Shaping a nanobody for a helical surface of TnpV

The site on this Bacillota TnpV protein poses a problem of mixed chemistry. Its helices display greasy isoleucine and methionine side chains close to glutamates and polar amides. A binder must cover the oily parts without stranding polar groups that would otherwise bond to water.

The target sequence: MKQAVELNYKERDWIMYPDIQNSNSREADETPLGKYGQMALSYLKEYHPHRYTYLLMEGELLPTMHRVNEEAHNYLNTIMEQMLKNDPISDPSDTYRSYQHRMQLMATAEEITLAEIVYKPR

The starting nanobody, a single antibody domain of 118 residues: QVQLQESGGGLVQPGGSLRLSCAASGSTSSIRAMGWYRQVPGKERELVATILSNGGTIFADSARGRFTISRGNAKNTVYLQMNNLKPEDTAVYYCWSFVSDGPIRQTWGQGTQVTVSS

Modelled complex:
């Protein structure tokens, strides 16, 4: 997502302003946020607008959201590893039951990850 | 380290109620989520209910509407209120937690038996 247009009021906001970078990293400005990065961005904008504005003005918004995405995926993977070690699939040849089991664990692991990593003031 | 101790299991008639408790001790500030699994011998464990650090709750379909999960105020105790119990709710119920005093990891209690029988 490109915040420079919304806050810097580039031509996309129909008012011309000086063009400034909205982050400290050109790569971060040009790389799509992942699922959790986008969720964190939306969360911060809606529920912590002063933090959102601060990070945007410091050029740290998109780089921070990219870090959140990476942290969330790592956290999720670790939780899933723990859950599967402690509650292994009892019949791997039953592909339907194995899929249901994994999906049940994933749903819980994702909610933990959202609460602990994604939905945090940054 | 976090230790978990379940209580409140027992024998109850169909339609009855039980309240399970799980008391956490040790480095409880590291707890990120707590919840309940249940296991019928010979079957896979079933995730029953989860309570998140932000107060959010998650329920298995079989428990939704009949069970509630809550946390004690200043204590790291989690309660599972089970209403309108059915014979198929018979299982060993395990309290679990996710703890982040290093890499996040899951811990378990010893289990408490719930039997629903007429």
């Amino acid at each position: 997502m490109k915040q420079a247009v919304e806050l810097n009021y580039k031509e996309r906001d129909w008012i011309m302003y000086p063009d400034i970078q909205n982050s400290n990293s050109r790569e971060a400005d040009e790389t799509p946020l992942g699922k959790y990065g986008q969720m964190a961005l939306s969360y911060l904008k809606e529920y912590h607008p002063h933090r959102y504005t601060y990070l945007l003005m410091e050029g740290e918004l998109l780089p921070t959201m990219h870090r959140v995405n990476e942290e969330a995926h790592n956290y999720l993977n670790t939780i899933m590893e723990q859950m599967l070690k402690n509650d292994p699939i009892s019949d791997p040849s039953d592909t339907y039951r194995s899929y249901q089991h994994r999906m049940q664990l994933m749903a819980t692991a994702e909610e933990i990850t959202l609460a602990e990593i994604v939905y945090k003031p940054r | 380290q976090v230790q978990l101790q379940e209580s409140g299991g027992g024998l109850v008639q169909p339609g009855g109620s039980l309240r399970l408790s799980c008391a956490a001790s040790g480095s409880t500030s590291s707890i990120r989520a707590m919840g309940w699994y249940r296991q019928v011998p010979g079957k896979e464990r079933e995730l029953v209910a989860t309570i998140l650090s932000n107060g959010g709750t998650i329920f298995a379909d079989s428990a939704r509407g009949r069970f509630t999960i809550s946390r004690g105020n200043a204590k790291n105790t989690v309660y599972l209120q089970m209403n309108n119990l059915k014979p198929e709710d018979t299982a060993v119920y395990y309290c679990w937690s996710f703890v982040s005093d290093g890499p996040i990891r899951q811990t378990w209690g010893q289990g408490t038996q719930v039997t629903v029988s007429s």

All structures and outcomes here are computed, with each change judged by how a model rates the interface, and nothing is measured. Numbering runs sequentially along each chain rather than by an antibody scheme, and the CDRs are the nanobody's variable loops. Each round makes replacements in the best nanobody so far, called the template, and is compared with it.

Round 1. What do T50L in CDR2 and S100G in CDR3 do to the starting design?

Prediction: The variant is a far poorer predicted binder, with no reliable placement on the target. In the template, T50 rests against the target's T108, while S100 only grazes its Y75. Leucine may crowd the threonine, or glycine may loosen the loop. Neither replacement is kept.

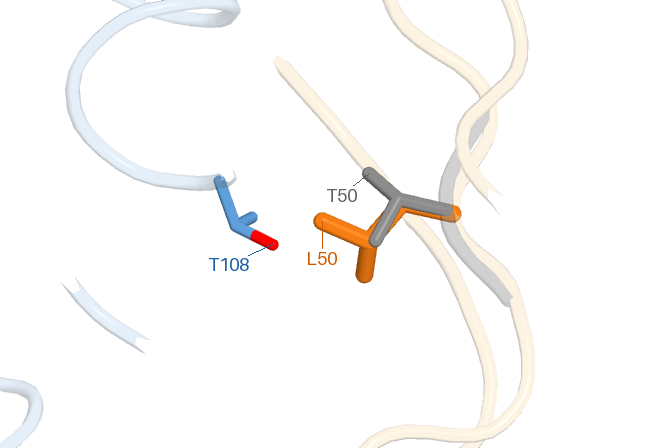
T50L beside target T108, with the variant laid onto the template's pose and, as in all close-ups, the old side chain gray, the new one orange and target residues blue. Each close-up shows one of several predicted models, with close polar atoms joined by dashes; the description keeps to bonds found in a majority of the models.

Round 2. How does R32K in CDR1 fare alongside L52Y in CDR2?

Prediction: This pair gives a much poorer predicted binder, whose position is uncertain. The template's R32 lies against the target's E116, and L52 against its E111 and I112. Lysine keeps the charge but lacks arginine's broad, flat tip, and tyrosine needs more room than leucine. Both are discarded.

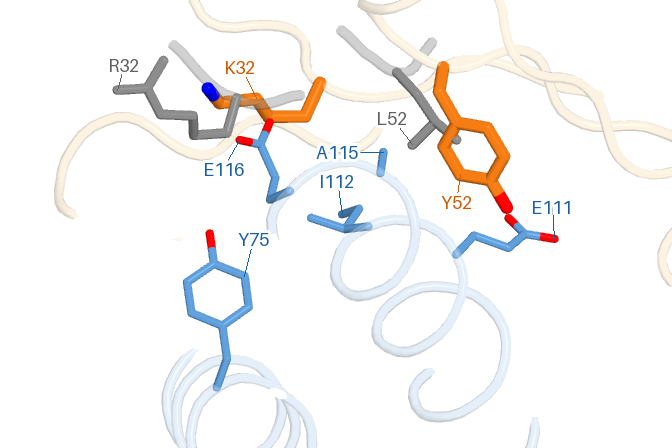
L52Y and R32K with target Y75, E111, I112, A115 and E116.

Round 3. What follows from S30G in CDR1 and I104V in CDR3?

Prediction: A far poorer predicted binder results, without a trustworthy pose, so the template stays. S30 has no lasting contact to lose, but I104 covers the target's Y75, T78 and I79. Valine, one carbon smaller, may cover them less well, though glycine could also unsettle CDR1.

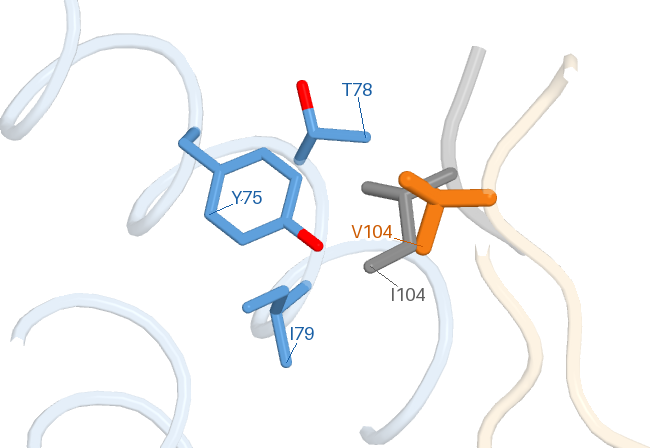
I104V with target Y75, T78 and I79.

Round 4. And if R32K is combined with I104T?

Prediction: The design is a much poorer predicted binder and cannot be docked with confidence. Threonine brings a smaller, polar side chain to the largely greasy patch around the target's Y75 and I79, while lysine alters the contact with its E116. Either could be costly, and both are dropped.

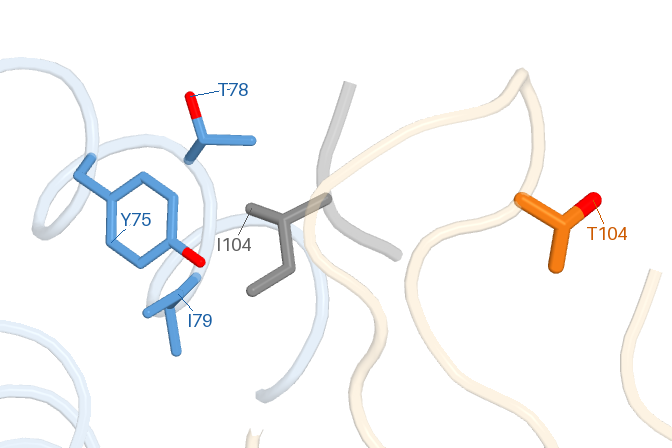
I104T with target Y75, T78 and I79, the variant laid onto the template's pose.

Round 5. What comes of L52E in CDR2 with Q106M in CDR3?

Prediction: The pair makes a far better predicted binder and becomes the template. Q106 hydrogen-bonds to the target's N86 and, through its backbone, to Q82. M106 gives up the first bond, keeps the second and lies along the target's Q82, M83 and N86, plausibly a good use of its flexible, nonpolar chain.

E52 keeps leucine's contacts and reaches the target's A115, but puts a negative charge near its E111, which should be unfavorable. Elsewhere, the binder's Y37 gains a hydrogen bond to target D87, N54 meets target A115, and I58 meets target A107. The interface seems to settle more broadly, though neither replacement can be credited alone.

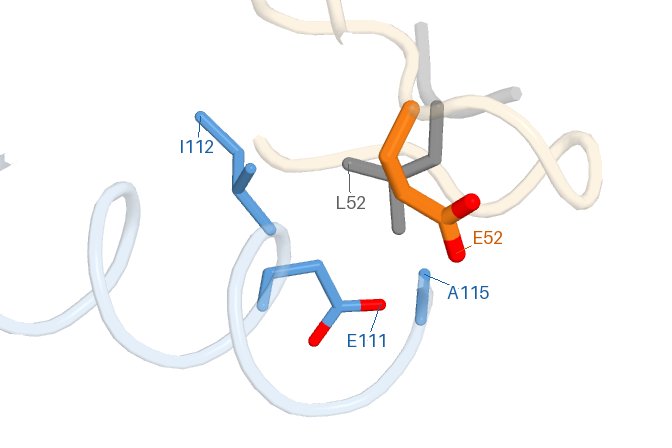
L52E with target E111, I112 and A115.

Round 6. What happens with the reversal E52L plus I104S?

Prediction: This is a far poorer predicted binder, lacking a dependable pose, and is set aside. Leucine removes the like charge near the target's E111, but serine removes most of the side chain that now covers its Y75 and T78. That lost bulk is a plausible cause, although the reversal may contribute.

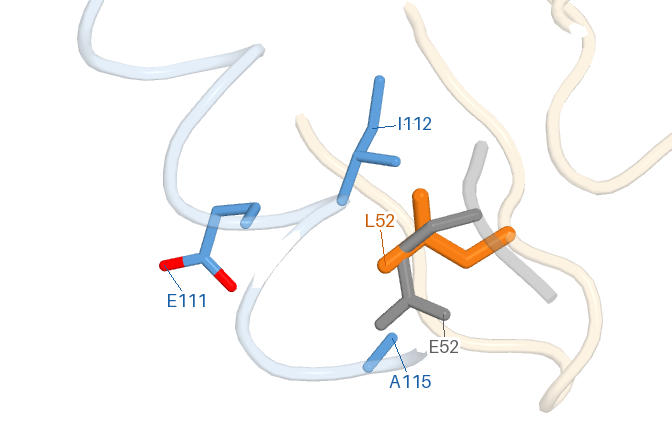
E52L with target E111, I112 and A115.

Round 7. How do R32H and S53E, in CDR1 and CDR2, compare with the template?

Prediction: They yield a much poorer predicted binder with no settled position, and are not retained. Both original residues meet the target's E116, S53 through a hydrogen bond. Histidine is shorter than arginine and mostly neutral, and glutamate replaces a hydrogen-bond donor with a negative charge, so both may suit that acid badly.

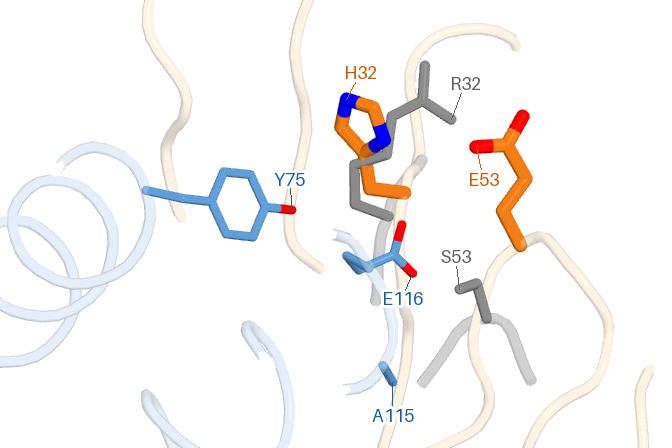
S53E and R32H with target Y75, A115 and E116.

Round 8. What is the effect of G56L in CDR2 and R105S in CDR3?

Prediction: The template holds, as the variant is a far poorer predicted binder with an unresolved pose. G56 only brushes the target's E111, and R105 its Q82, so these contacts explain little. Glycine may permit a loop shape that leucine resists.

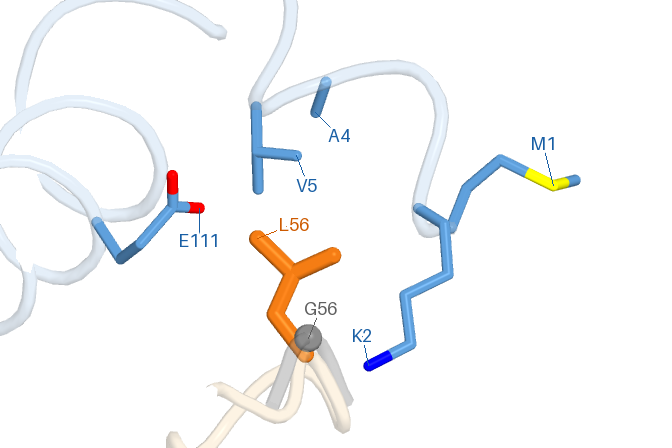
G56L with target M1, K2, A4, V5 and E111.

Round 9. Where do E52K and T57H, both in CDR2, lead?

Prediction: They lead to a much poorer predicted binder, and neither is adopted. K52 forms a salt bridge with the target's E111 but leaves its I112, and H57 loses threonine's faint touch on E111. The binder's N54 and I58 also lose target A115 and A107, respectively. The charge pair apparently does not make up for the loop's looser fit.

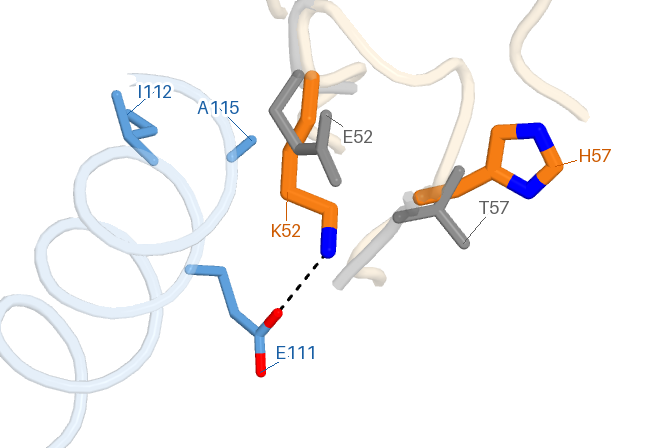
E52K and T57H with target E111, I112 and A115.

Round 10. What if E52L comes with F98L in CDR3?

Prediction: The outcome is a poorer predicted binder, leaving the template unchanged. L52 touches the same target residues as glutamate, yet N54 and I58 again lose target A115 and A107. F98 spans the target's I79, Q82, M83 and I112, whereas L98 reaches only the isoleucines, suggesting that it underfills the space between the helices.

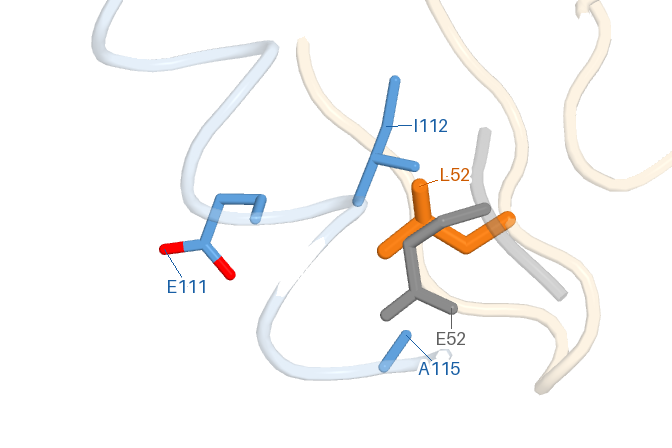
E52L with target E111, I112 and A115.

Round 11. How does F98L do when paired with G56D?

Prediction: Together they make a far poorer predicted binder, with no convincing pose, and are rejected. Besides shrinking the side chain at 98, the change puts an acid near the target's E111 and removes a flexible glycine. The steeper drop than in round 10 may implicate G56D, but position 52 also differs.

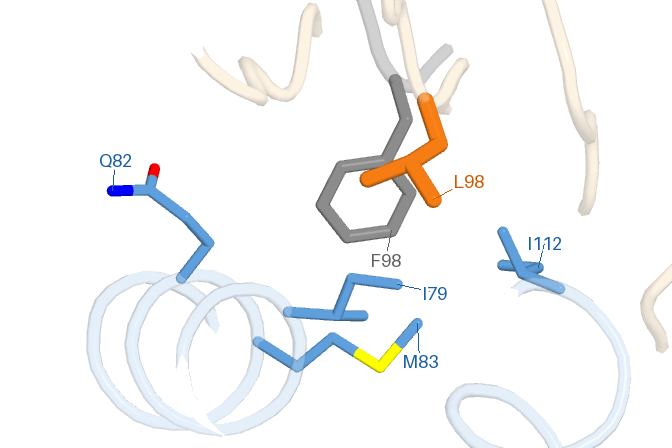
F98L with target I79, Q82, M83 and I112.

Round 12. What do E52S and I104L bring?

Prediction: This design is a better predicted binder and takes over as the template. S52 trades the like-charge encounter for a hydrogen bond to the target's E111, though it no longer reaches I112 or A115. L104 covers the target's Y75 and T78, as isoleucine does. The binder's T50 gains a hydrogen bond to target T108, while I58 loses that residue and M106 loses its backbone bond to target Q82. Relief of repulsion is a reasonable explanation, but leucine's different shape may also help.

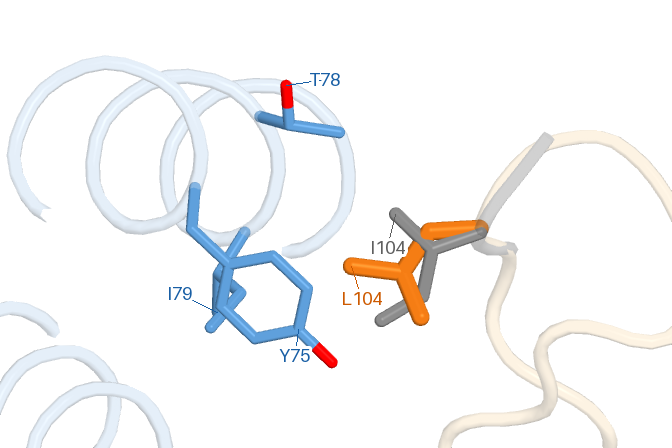
I104L with target Y75, T78 and I79.

Round 13. What is the result of N54G in CDR2 with F98V?

Prediction: It is a far poorer predicted binder, and the template stands. Where N54 sits against the target's A115, glycine hardly reaches it. V98 loses the target's I79, Q82 and M83 and only skims I112. Both replacements remove bulk, probably leaving gaps.

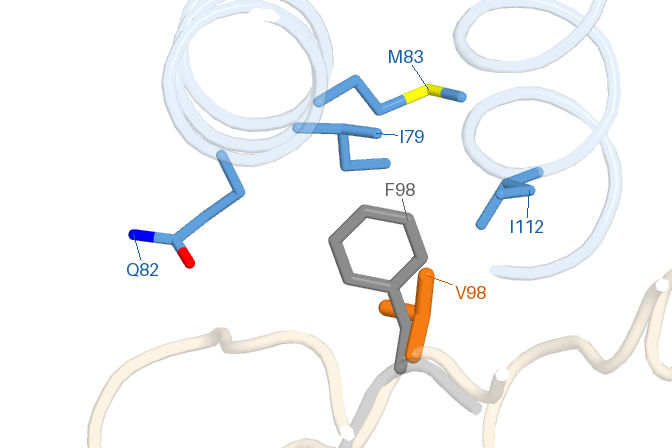
F98V with target I79, Q82, M83 and I112.

Round 14. How does the design respond to R32K and F98Y?

Prediction: It becomes a much poorer predicted binder, so both are dropped. K32 still meets the target's E116. Y98 keeps phenylalanine's contacts and adds a hydrogen bond to the backbone of target M83, and L104 gains target I79. However, M106 loses the target's Q82 and M83. The added hydroxyl may displace this neighbor, though lysine's share is unknown.

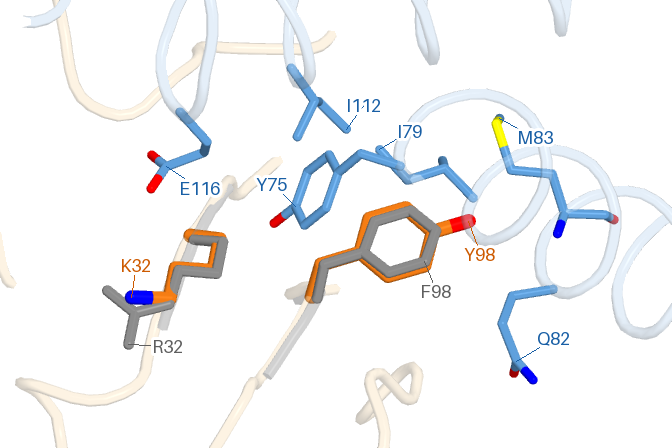
F98Y and R32K with target Y75, I79, Q82, M83, I112 and E116.

Round 15. What about F98Y with the reversal L104I?

Prediction: A far poorer predicted binder emerges, and it is not carried forward. Y98 and M106 both lose the target's Q82, I104 touches its Y75 but not T78, and the framework's W108 loses its hydrogen bond and contact with target N86. Both tyrosine variants disturb M106, hinting that the hydroxyl fits poorly, although neither tests it alone.

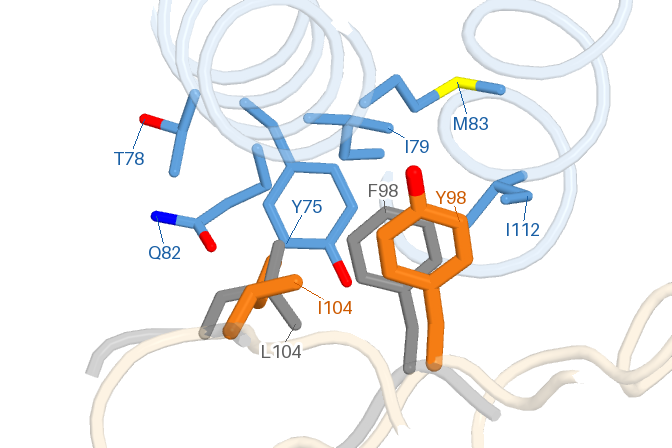
F98Y and L104I with target Y75, T78, I79, Q82, M83 and I112.

Round 16. What do R32L and I58T, in CDR1 and CDR2, produce?

Prediction: They produce a much poorer predicted binder that cannot be placed reliably, and are discarded. Leucine removes the positive charge beside the target's E116, and threonine shrinks the side chain lying against its A107 and E111. Either loss could matter.

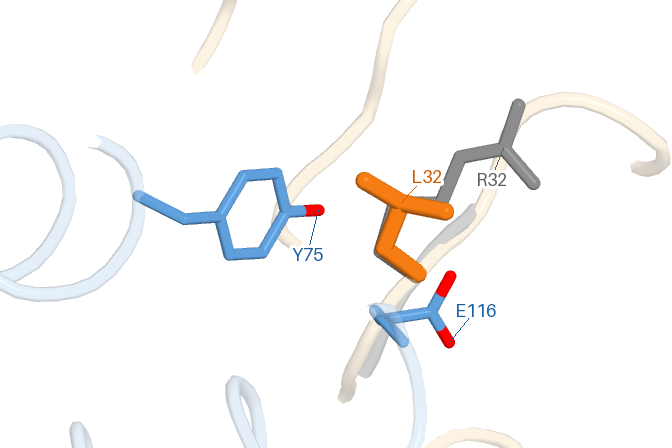
R32L with target Y75 and E116, the variant laid onto the template's pose.

Which design comes out best overall? It is the template from round 12, carrying L52S, I104L and Q106M, a far better predicted binder than the start, with a confidently modelled interface.

Its sequence: QVQLQESGGGLVQPGGSLRLSCAASGSTSSIRAMGWYRQVPGKERELVATISSNGGTIFADSARGRFTISRGNAKNTVYLQMNNLKPEDTAVYYCWSFVSDGPLRMTWGQGTQVTVSS

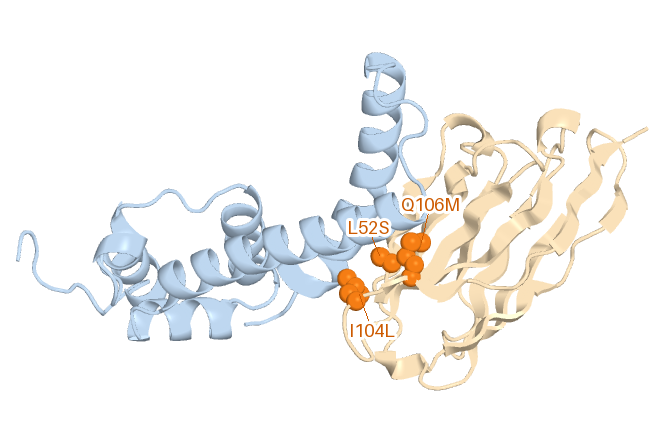
The whole final complex, with the target pale blue, the binder pale orange and side chains that differ from the start as orange spheres.

What does this target want from a binder? Since replacements come in pairs, preferences at single positions are inferences. The predictions favor a nonpolar CDR3 core: phenylalanine at 98 against the target's I79, Q82, M83 and I112, leucine at 104 on its Y75 and T78, and methionine at 106 along its Q82, M83 and N86.

Around that core they favor polar partners, with R32 and S53 at the target's E116, S52 at its E111 and T50 at its T108. N54 and I58 cover target A115 and A107. The framework's Y37, E44, R45 and W108, never varied, hydrogen-bond to target N86, D87 and S90.

The predictions argue against smaller side chains or tyrosine at 98, small or polar ones at 104, and replacing R32 or G56. Charge alone is a poor guide at 52, where a design with glutamate advances and one with a lysine salt bridge falls back. What they favor is a snug fit across the whole interface over any single attractive bond.